The target is a bacterial cysteine-rich CPCC domain-containing protein: MHHRKQAAGMTSDPQDSPLPCPCCDRKTLGERGGYEICAVCGWEDDGQDDDNADEVLGGPNGALSLTQARVNYRQFGASARERVTRVRPPRPDEL

Starting antibody Fv, numbered sequentially along each chain: VH: QVQLVQSGAEVKKPGASVKVSCKASGYNIENYAINWMRQAPGQGLEWMGWIKAVFDDIKYADKFQGRVTFTLDTSISTAYMELSRLRSDDTAVYYCARQNKKGPSLDYWGQGTLVTVSS VL: DVVMTQSPLSLPVTLGQPASISCRSSQSLLDSNGDNILHWYLQKPGQSPQLLIYKASDRFSGVPDRFSGSGSGTDFTLKISRVEAEDVGVYYCMQSRRLPFTFGQGTKLEIK

Structure prediction before any mutation:
Amino acid sequence: MHHRKQAAGMTSDPQDSPLPCPCCDRKTLGERGGYEICAVCGWEDDGQDDDNADEVLGGPNGALSLTQARVNYRQFGASARERVTRVRPPRPDEL
Amino acid sequence: QVQLVQSGAEVKKPGASVKVSCKASGYNIENYAINWMRQAPGQGLEWMGWIKAVFDDIKYADKFQGRVTFTLDTSISTAYMELSRLRSDDTAVYYCARQNKKGPSLDYWGQGTLVTVSS
Amino acid sequence: DVVMTQSPLSLPVTLGQPASISCRSSQSLLDSNGDNILHWYLQKPGQSPQLLIYKASDRFSGVPDRFSGSGSGTDFTLKISRVEAEDVGVYYCMQSRRLPFTFGQGTKLEIK
């Protein structure tokens, strides 16, 4: 089940849970597509998701595709190497 | 209430530098990017880049790379933009603005700082 | 860079009449969530820009409902159903889908 439906042109209800980051799947994002940086993996959310994950969009993540960021997170715990020392482990309520 | 207050107007000679401040109140500056724009007299708006406290995430538009520096002092809730090696065509009103998380729009703007570069 | 082209550049309008401003982008502004990452600003005389519409059609807090935005992909429109004196100024579209953020040239709305 995908939990990203609330980002499409709607303001968040105060009762809404954080949304999963598309890179690490931790519930760290208040809204999708707002360039929020996931504290767990360092992905800067440009709105990419599964349907364009292989594309390099040239925005805040530079030459990094979402697909590569997901691989990086699994391999060394961050979306990119320069983010490794700045990320943190997920909290229990982000799992 | 969210407010961005910028430093006052400056007159500079070519080759000098200028540093414009942008003091935020009504929200935590660490949670939102500050963007910088400029507007030459009678002209449109030009994006210069942004700074986010998170991960020290700084982006400069290519036109300004190498001449502009963004900094934050979060202890006084203030962002700074410094532009070096000024030329007469750098004469403009410079704006800071907060980047909204609900779509990367610029929801609150400072009042602007006129920088005049003349010999 | 994404080029933003506005038309008209000058828009004289009679008070109480509708106004319409076009903004076209050189690339699609649609993201994978179906949002159009296109925003409208008004810069009143002597003031800084103020946000009117974000994500093509969403009105920012405090913006009167006579302002509406529409469009998708590369073609967007800002409409004012009944122009009031306080609506005078320069209207800008801006995209933030890709870096660098880019603005249209501006449309100067005047009361004739």
């Amino acid at each position: 089940m995908h939990h990203r439906k609330q980002a499409a042109g709607m303001t968040s209800d105060p009762q809404d849970s954080p949304l999963p980051c598309p890179c690490c799947d931790r519930k760290t994002l208040g809204e999708r597509g707002g360039y929020e940086i996931c504290a767990v993996c360092g992905w800067e959310d440009d709105g990419q998701d599964d349907d364009n994950a292989d594309e390099v969009l040239g925005g805040p993540n530079g030459a990094l595709s979402l697909t590569q960021a997901r691989v990086n997170y699994r391999q060394f715990g961050a979306s990119a190497r320069e983010r490794v020392t700045r990320v943190r482990p997920p909290r229990p309520d982000e799992l | 209430q969210v407010q961005l207050v910028q430093s006052g107007a400056e007159v500079k000679k070519p080759g000098a530098s200028v540093k414009v401040s942008c003091k935020a109140s009504g929200y935590n500056i660490e949670n939102y990017a500050i963007n910088w724009m400029r507007q030459a007299p009678g002209q449109g708006l030009e994006w210069m880049g942004w700074i986010k406290a998170v991960f020290d995430d700084i982006k400069y538009a290519d036109k300004f790379q190498g001449r502009v520096t963004f900094t934050l002092d979060t202890s006084i809730s203030t962002a700074y933009m410094e532009l070096s090696r000024l030329r007469s065509d750098d004469t403009a009103v410079y704006y800071c603005a907060r980047q909204n998380k609900k779509g990367p729009s610029l929801d609150y703007w400072g009042q602007g700082t006129l920088v005049t570069v003349s010999s | 860079d994404v080029v933003m082209t506005q038309s008209p550049l000058s828009l004289p309008v009679t008070l109480g009449q509708p106004a319409s401003i076009s903004c076209r982008s050189s690339q699609s502004l649609l993201d994978s969530n179906g949002d159009n990452i296109l925003h409208w600003y008004l810069q009143k005389p002597g003031q800084s820009p103020q946000l009117l519409i974000y994500k093509a059609s969403d009105r920012f807090s405090g913006v009167p409902d006579r302002f509406s935005g529409s469009g998708s992909g590369t073609d967007f429109t800002l409409k004012i159903s009944r122009v009031e004196a306080e609506d005078v100024g320069v209207y800008y579209c801006m995209q933030s889908r890709r870096l660098p953020f880019t603005f249209g040239q501006g449309t100067k709305l005047e009361i004739k």

Every structure and binding outcome here comes from computation, not experiment.

## Light-chain Leu99→Val

Light-chain Leu99, in CDR-L3, rests against target Gly59 and Pro60. With valine here, the mutant is less likely to bind, by the model, so the starting design remains the incumbent. No reliable pose emerges; valine may be too short to reach this target loop.

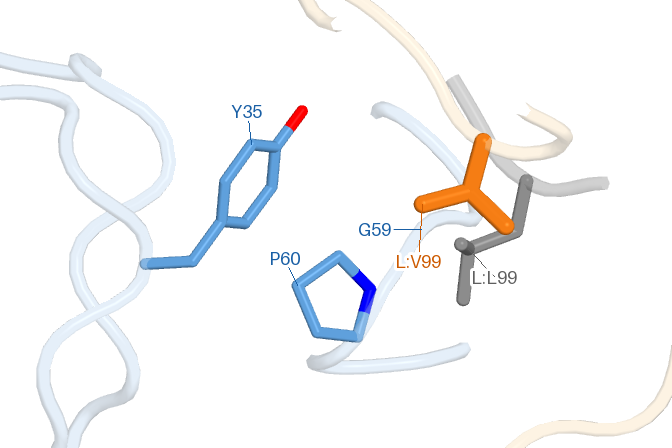
Light-chain Leu99→Val, with the old side chain gray, the new one orange, and target Tyr35, Gly59 and Pro60 blue. Here and below, any dashes link polar atoms that lie close in one sampled model; the description keeps to bonds found in a majority of the models.

## Heavy-chain Asp57→Ser

Heavy-chain Asp57, in CDR-H2, touches target Ile37 and lies near the like-charged Glu44. Serine leaves the score about level and is not kept. It hydrogen-bonds to Glu44, but losing the Ile37 contact may cancel that benefit.

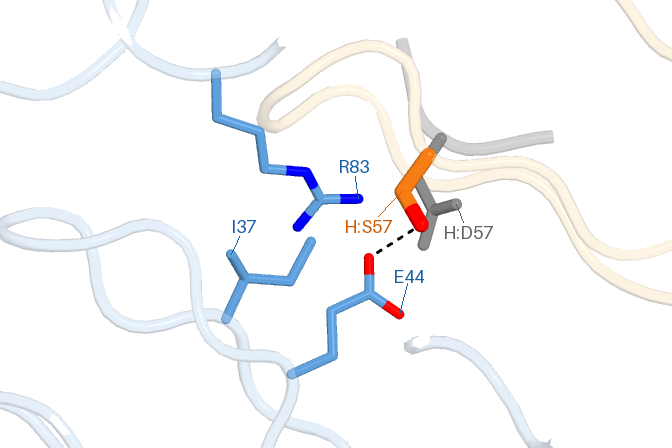
Heavy-chain Asp57→Ser beside target Ile37, Glu44 and Arg83.

## Light-chain Tyr54→Arg

Light-chain Tyr54 is a framework residue with no lasting target contact. The arginine mutant is expected to bind about as well, and the incumbent stays. Arginine also finds no steady partner, although heavy-chain Phe55 gains a backbone hydrogen bond to target Arg86.

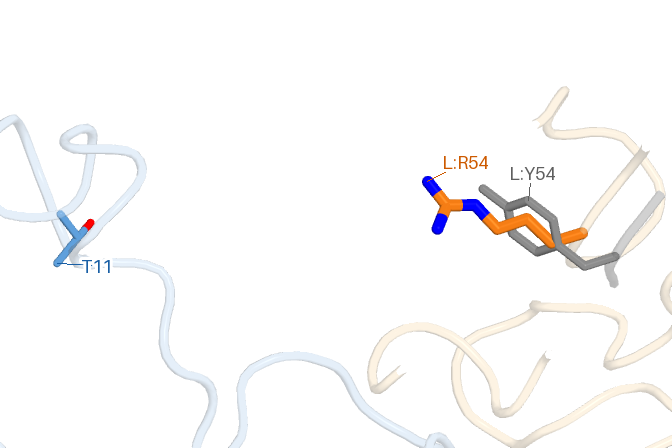
Light-chain Tyr54→Arg with target Thr11.

## Light-chain Asn33→Tyr

Light-chain Asn33, in CDR-L1, only grazes target Arg32 and Gly33. The tyrosine mutant is expected to be a stronger binder and becomes the incumbent. Tyrosine lies against target Arg32, Gly47 and Asp49 and hydrogen-bonds to Arg32 and Asp49, while light-chain Ser32 gains a hydrogen bond to target Asp51. A large ring with a polar tip probably suits these charged loops, bridging a gap that asparagine cannot.

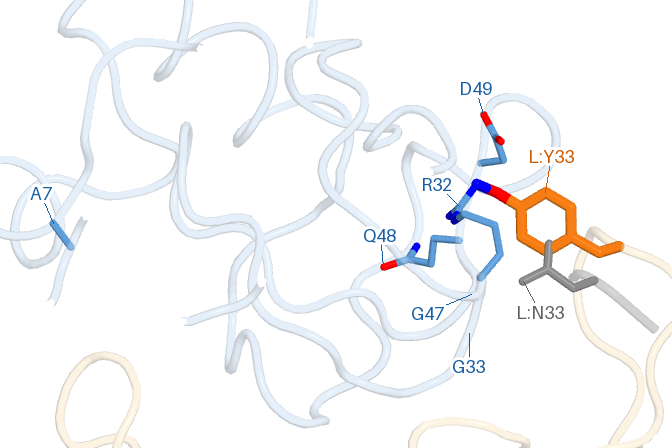
Light-chain Asn33→Tyr among target Arg32, Gly33, Gly47 and Asp49.

## Heavy-chain Pro104→Gln and light-chain Arg97→His

Heavy-chain Pro104, in CDR-H3, sits against target Gly34 and Tyr35. Light-chain Arg97, in CDR-L3, hydrogen-bonds through its backbone to Tyr35 and also bonds to the backbone of target Asp46. Replacing both gives a mutant far inferior by the score, which is dropped. It has no dependable pose. Glutamine may crowd the target, but the two mutations' effects cannot be separated.

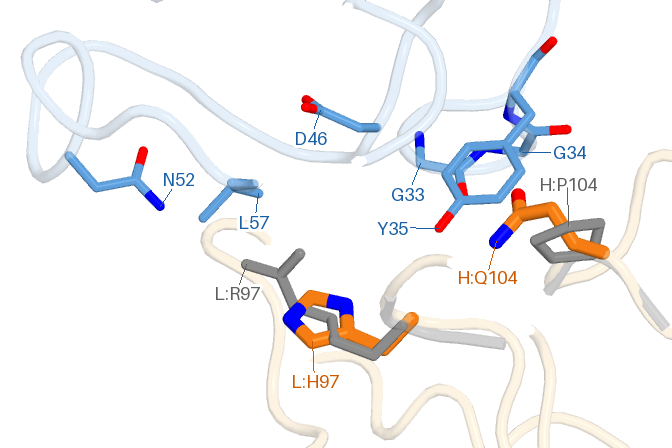
Heavy-chain Pro104→Gln and light-chain Arg97→His laid onto the incumbent's pose, near target Gly34, Tyr35 and Asp46.

## Heavy-chain Val54→Pro

Heavy-chain Val54, in CDR-H2, makes a hydrophobic contact with target Ile37. By the model, proline makes binding less likely, so valine stays. Proline scarcely reaches Ile37, and that loss probably outweighs a new contact between heavy-chain Lys102 and target Glu31.

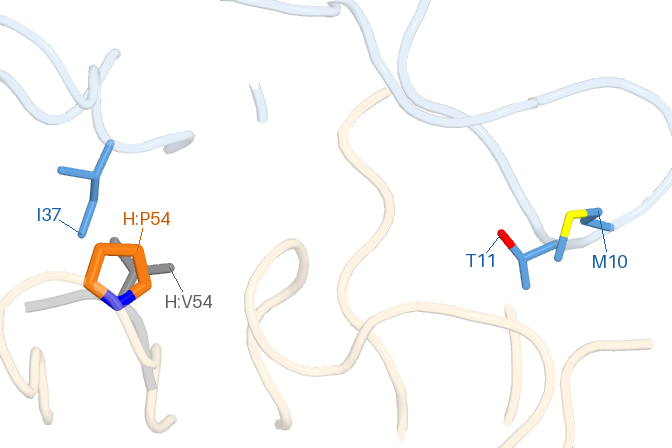
Heavy-chain Val54→Pro with target Met10, Thr11 and Ile37.

## Heavy-chain Pro104→Leu

Leucine replaces heavy-chain Pro104, the residue facing target Gly34 and Tyr35. The mutant is expected to be a much weaker binder and is set aside. The model cannot place it with confidence. A plausible reason is that CDR-H3 approaches the target too closely here to fit a bulky side chain.

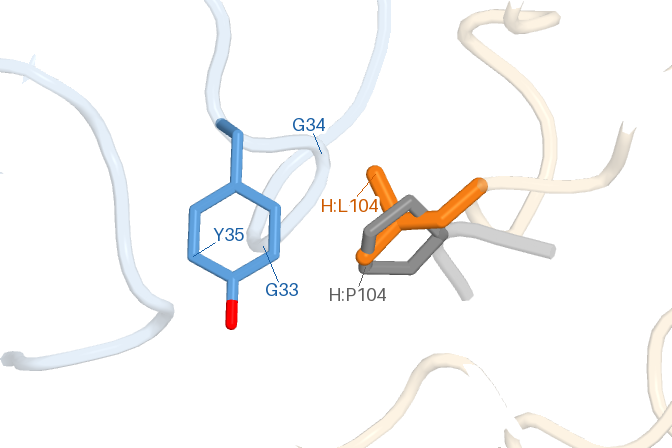
Heavy-chain Pro104→Leu beside target Gly33, Gly34 and Tyr35.

## Heavy-chain Asp57→Ser in a new background

In the incumbent carrying light-chain Tyr33, heavy-chain Asp57 still lies by target Ile37 and Glu44, and also forms a salt bridge with Arg83. Serine again scores about the same and is not adopted. It hydrogen-bonds to Glu44, the salt bridge disappears, and the pose shifts. Among other changes, light-chain Tyr33 reaches target Lys5 while heavy-chain Lys59 leaves target Pro60. The gains and losses seem to balance.

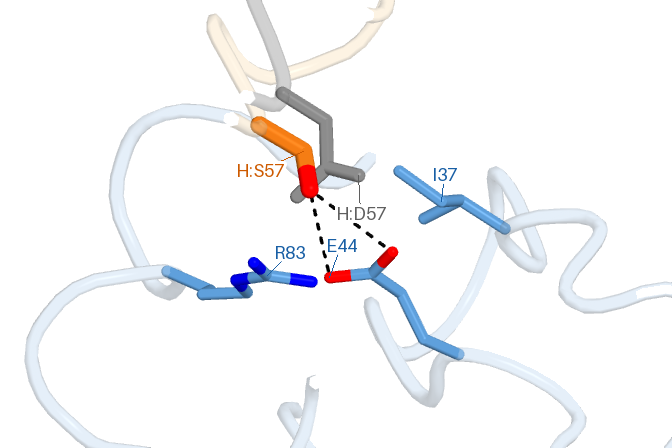
Heavy-chain Asp57→Ser with target Ile37, Glu44 and Arg83.

## Light-chain Arg97→Ala and Phe101→Ser

Both mutations shrink CDR-L3 residues: light-chain Arg97 bonds to target Tyr35 and Asp46, and light-chain Phe101 leans on Tyr35. The model rates this mutant far less likely to bind, and the incumbent stands. No trustworthy pose results. Removing two large side chains probably strips support from around Tyr35, though neither mutation can be blamed individually.

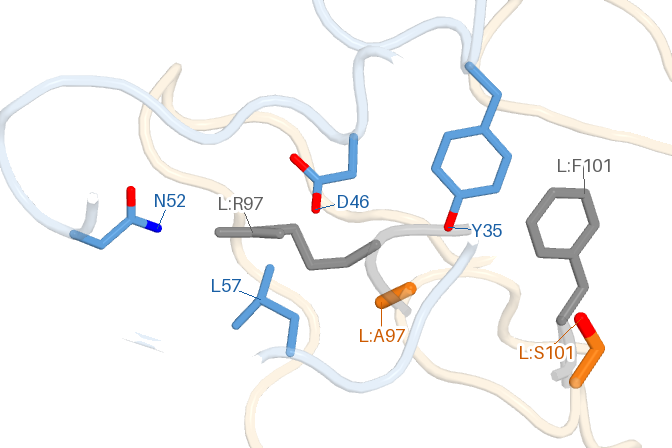
Light-chain Arg97→Ala and Phe101→Ser near target Tyr35, Asp46, Asn52 and Leu57.

## Heavy-chain Pro104→Ala

Alanine now replaces heavy-chain Pro104 against target Gly34 and Tyr35. Far superior by the score, this mutant takes over as the incumbent. Alanine keeps both contacts, while target Glu31 gains a contact with heavy-chain Lys101 and loses its salt bridge to light-chain Lys55. These changes alone hardly explain so large a gain. Taken with the leucine and glutamine mutants, the result suggests a tight space that favors a small residue.

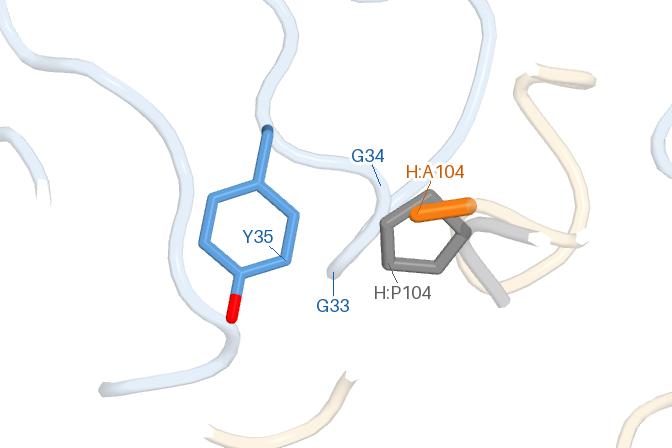
Heavy-chain Pro104→Ala beside target Gly33, Gly34 and Tyr35.

## Heavy-chain Tyr32→Phe

This mutation removes the hydroxyl from heavy-chain Tyr32, a CDR-H1 residue without persistent target contact. The result is inferior by the score and is discarded. Phenylalanine makes no steady contact either, so the interface offers no clear explanation.

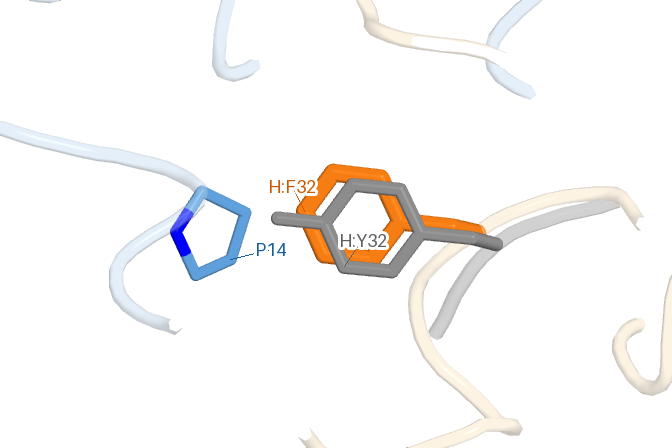
Heavy-chain Tyr32→Phe with target Pro14.

## Heavy-chain Asn31→Asp and Phe55→Met

Heavy-chain Asn31, in CDR-H1, has no regular target partner. Heavy-chain Phe55, in CDR-H2, nestles among target Ile37, Gly42, Arg83, Arg86 and Val87, with a backbone hydrogen bond to Arg86. The double mutant is more likely to bind, by the model, and both mutations join the incumbent. Methionine keeps the same neighbors without that hydrogen bond, and aspartate makes no stable contact. Flexible methionine may fit the patch better, or the added charge may act at a distance; neither is tested alone.

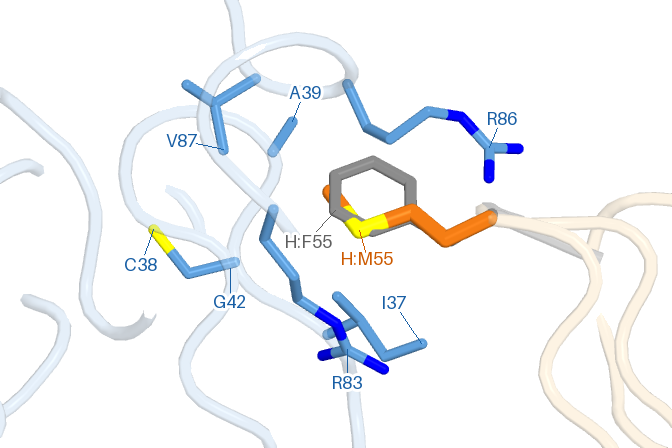
Heavy-chain Phe55→Met among target Ile37, Gly42, Arg83, Arg86 and Val87.

## Light-chain Leu30→Val

Light-chain Leu30, in CDR-L1, does not consistently touch the target. Predicted binding is essentially unchanged with valine, so leucine is retained. Valine also stays clear of the target, which probably explains the tie.

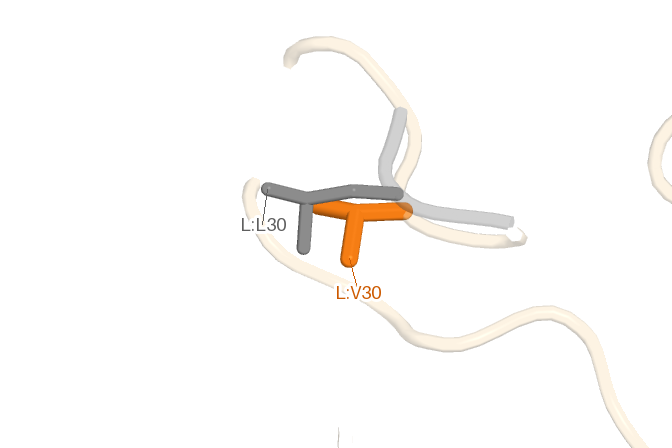
Light-chain Leu30→Val, with no target residue close enough to draw.

## Light-chain Arg97→Tyr

Tyrosine replaces light-chain Arg97, which bonds to target Tyr35 and the Asp46 backbone. A weaker binder is expected, and the incumbent holds. Tyrosine preserves the backbone bond to Tyr35 but loses the bond to Asp46. Heavy-chain Ala104 also loses touch with Tyr35, and CDR-L1 gives up packing contacts with target Gly47 and Gln48. Arginine's long, hydrogen-donating side chain may help seat this whole region.

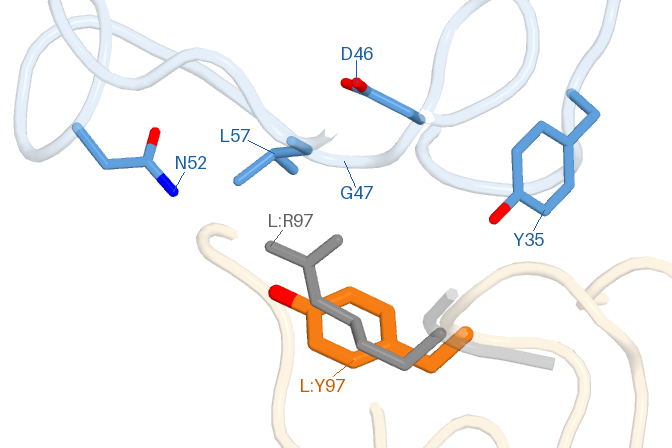
Light-chain Arg97→Tyr near target Tyr35, Asp46 and Gly47.

## Heavy-chain Asp57→Thr and light-chain Ser96→Asp

Heavy-chain Asp57 sits by target Ile37, Glu44 and Arg83, while light-chain Ser96, in CDR-L3, hydrogen-bonds through its backbone to target Tyr35. By the score, the double mutant is far inferior and is not carried forward. Its pose is uncertain. A charge buried near Tyr35 could be costly, but threonine may contribute too.

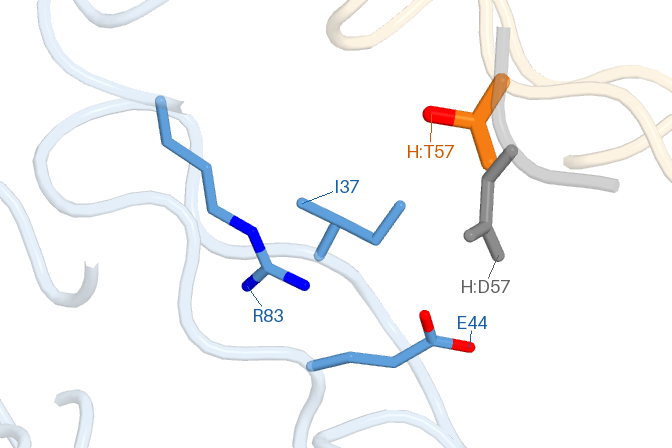
Heavy-chain Asp57→Thr beside target Ile37, Glu44 and Arg83.

## What the predictions favor

The best design carries light-chain Asn33→Tyr and heavy-chain Asn31→Asp, Phe55→Met and Pro104→Ala. It has a confidently modelled interface and is expected to be a much stronger binder than the start.

Its sequence is: VH: QVQLVQSGAEVKKPGASVKVSCKASGYNIEDYAINWMRQAPGQGLEWMGWIKAVMDDIKYADKFQGRVTFTLDTSISTAYMELSRLRSDDTAVYYCARQNKKGASLDYWGQGTLVTVSS VL: DVVMTQSPLSLPVTLGQPASISCRSSQSLLDSYGDNILHWYLQKPGQSPQLLIYKASDRFSGVPDRFSGSGSGTDFTLKISRVEAEDVGVYYCMQSRRLPFTFGQGTKLEIK

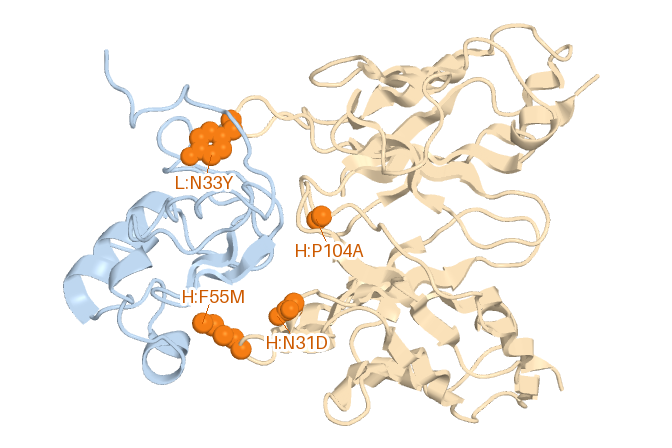
The final complex, with the target pale blue, the binder pale orange and side chains that differ from the start as orange spheres.

The predictions favor a binder that closely surrounds target Tyr35. That means aromatic rings at heavy-chain Trp50 and light-chain Phe101, backbone hydrogen bonds from light-chain Ser96 and Arg97, and a small alanine at heavy-chain position 104. Light-chain position 33 benefits from a tyrosine spanning target Arg32 and Asp49.

Hydrophobic side chains cover the flanks, with heavy-chain Val54 and Met55 on target Ile37 and light-chain Leu99 on target Gly59 and Pro60. Heavy-chain Lys52, Asp56 and Lys102 supply opposite charges to target Glu44, Arg86 and Glu31, respectively.

The model disfavors bulk at heavy-chain position 104, proline at heavy-chain 54, the shorter valine at light-chain 99 and tyrosine in place of light-chain Arg97. It also prefers to keep heavy-chain Tyr32, so a residue without steady target contacts is not necessarily free to change.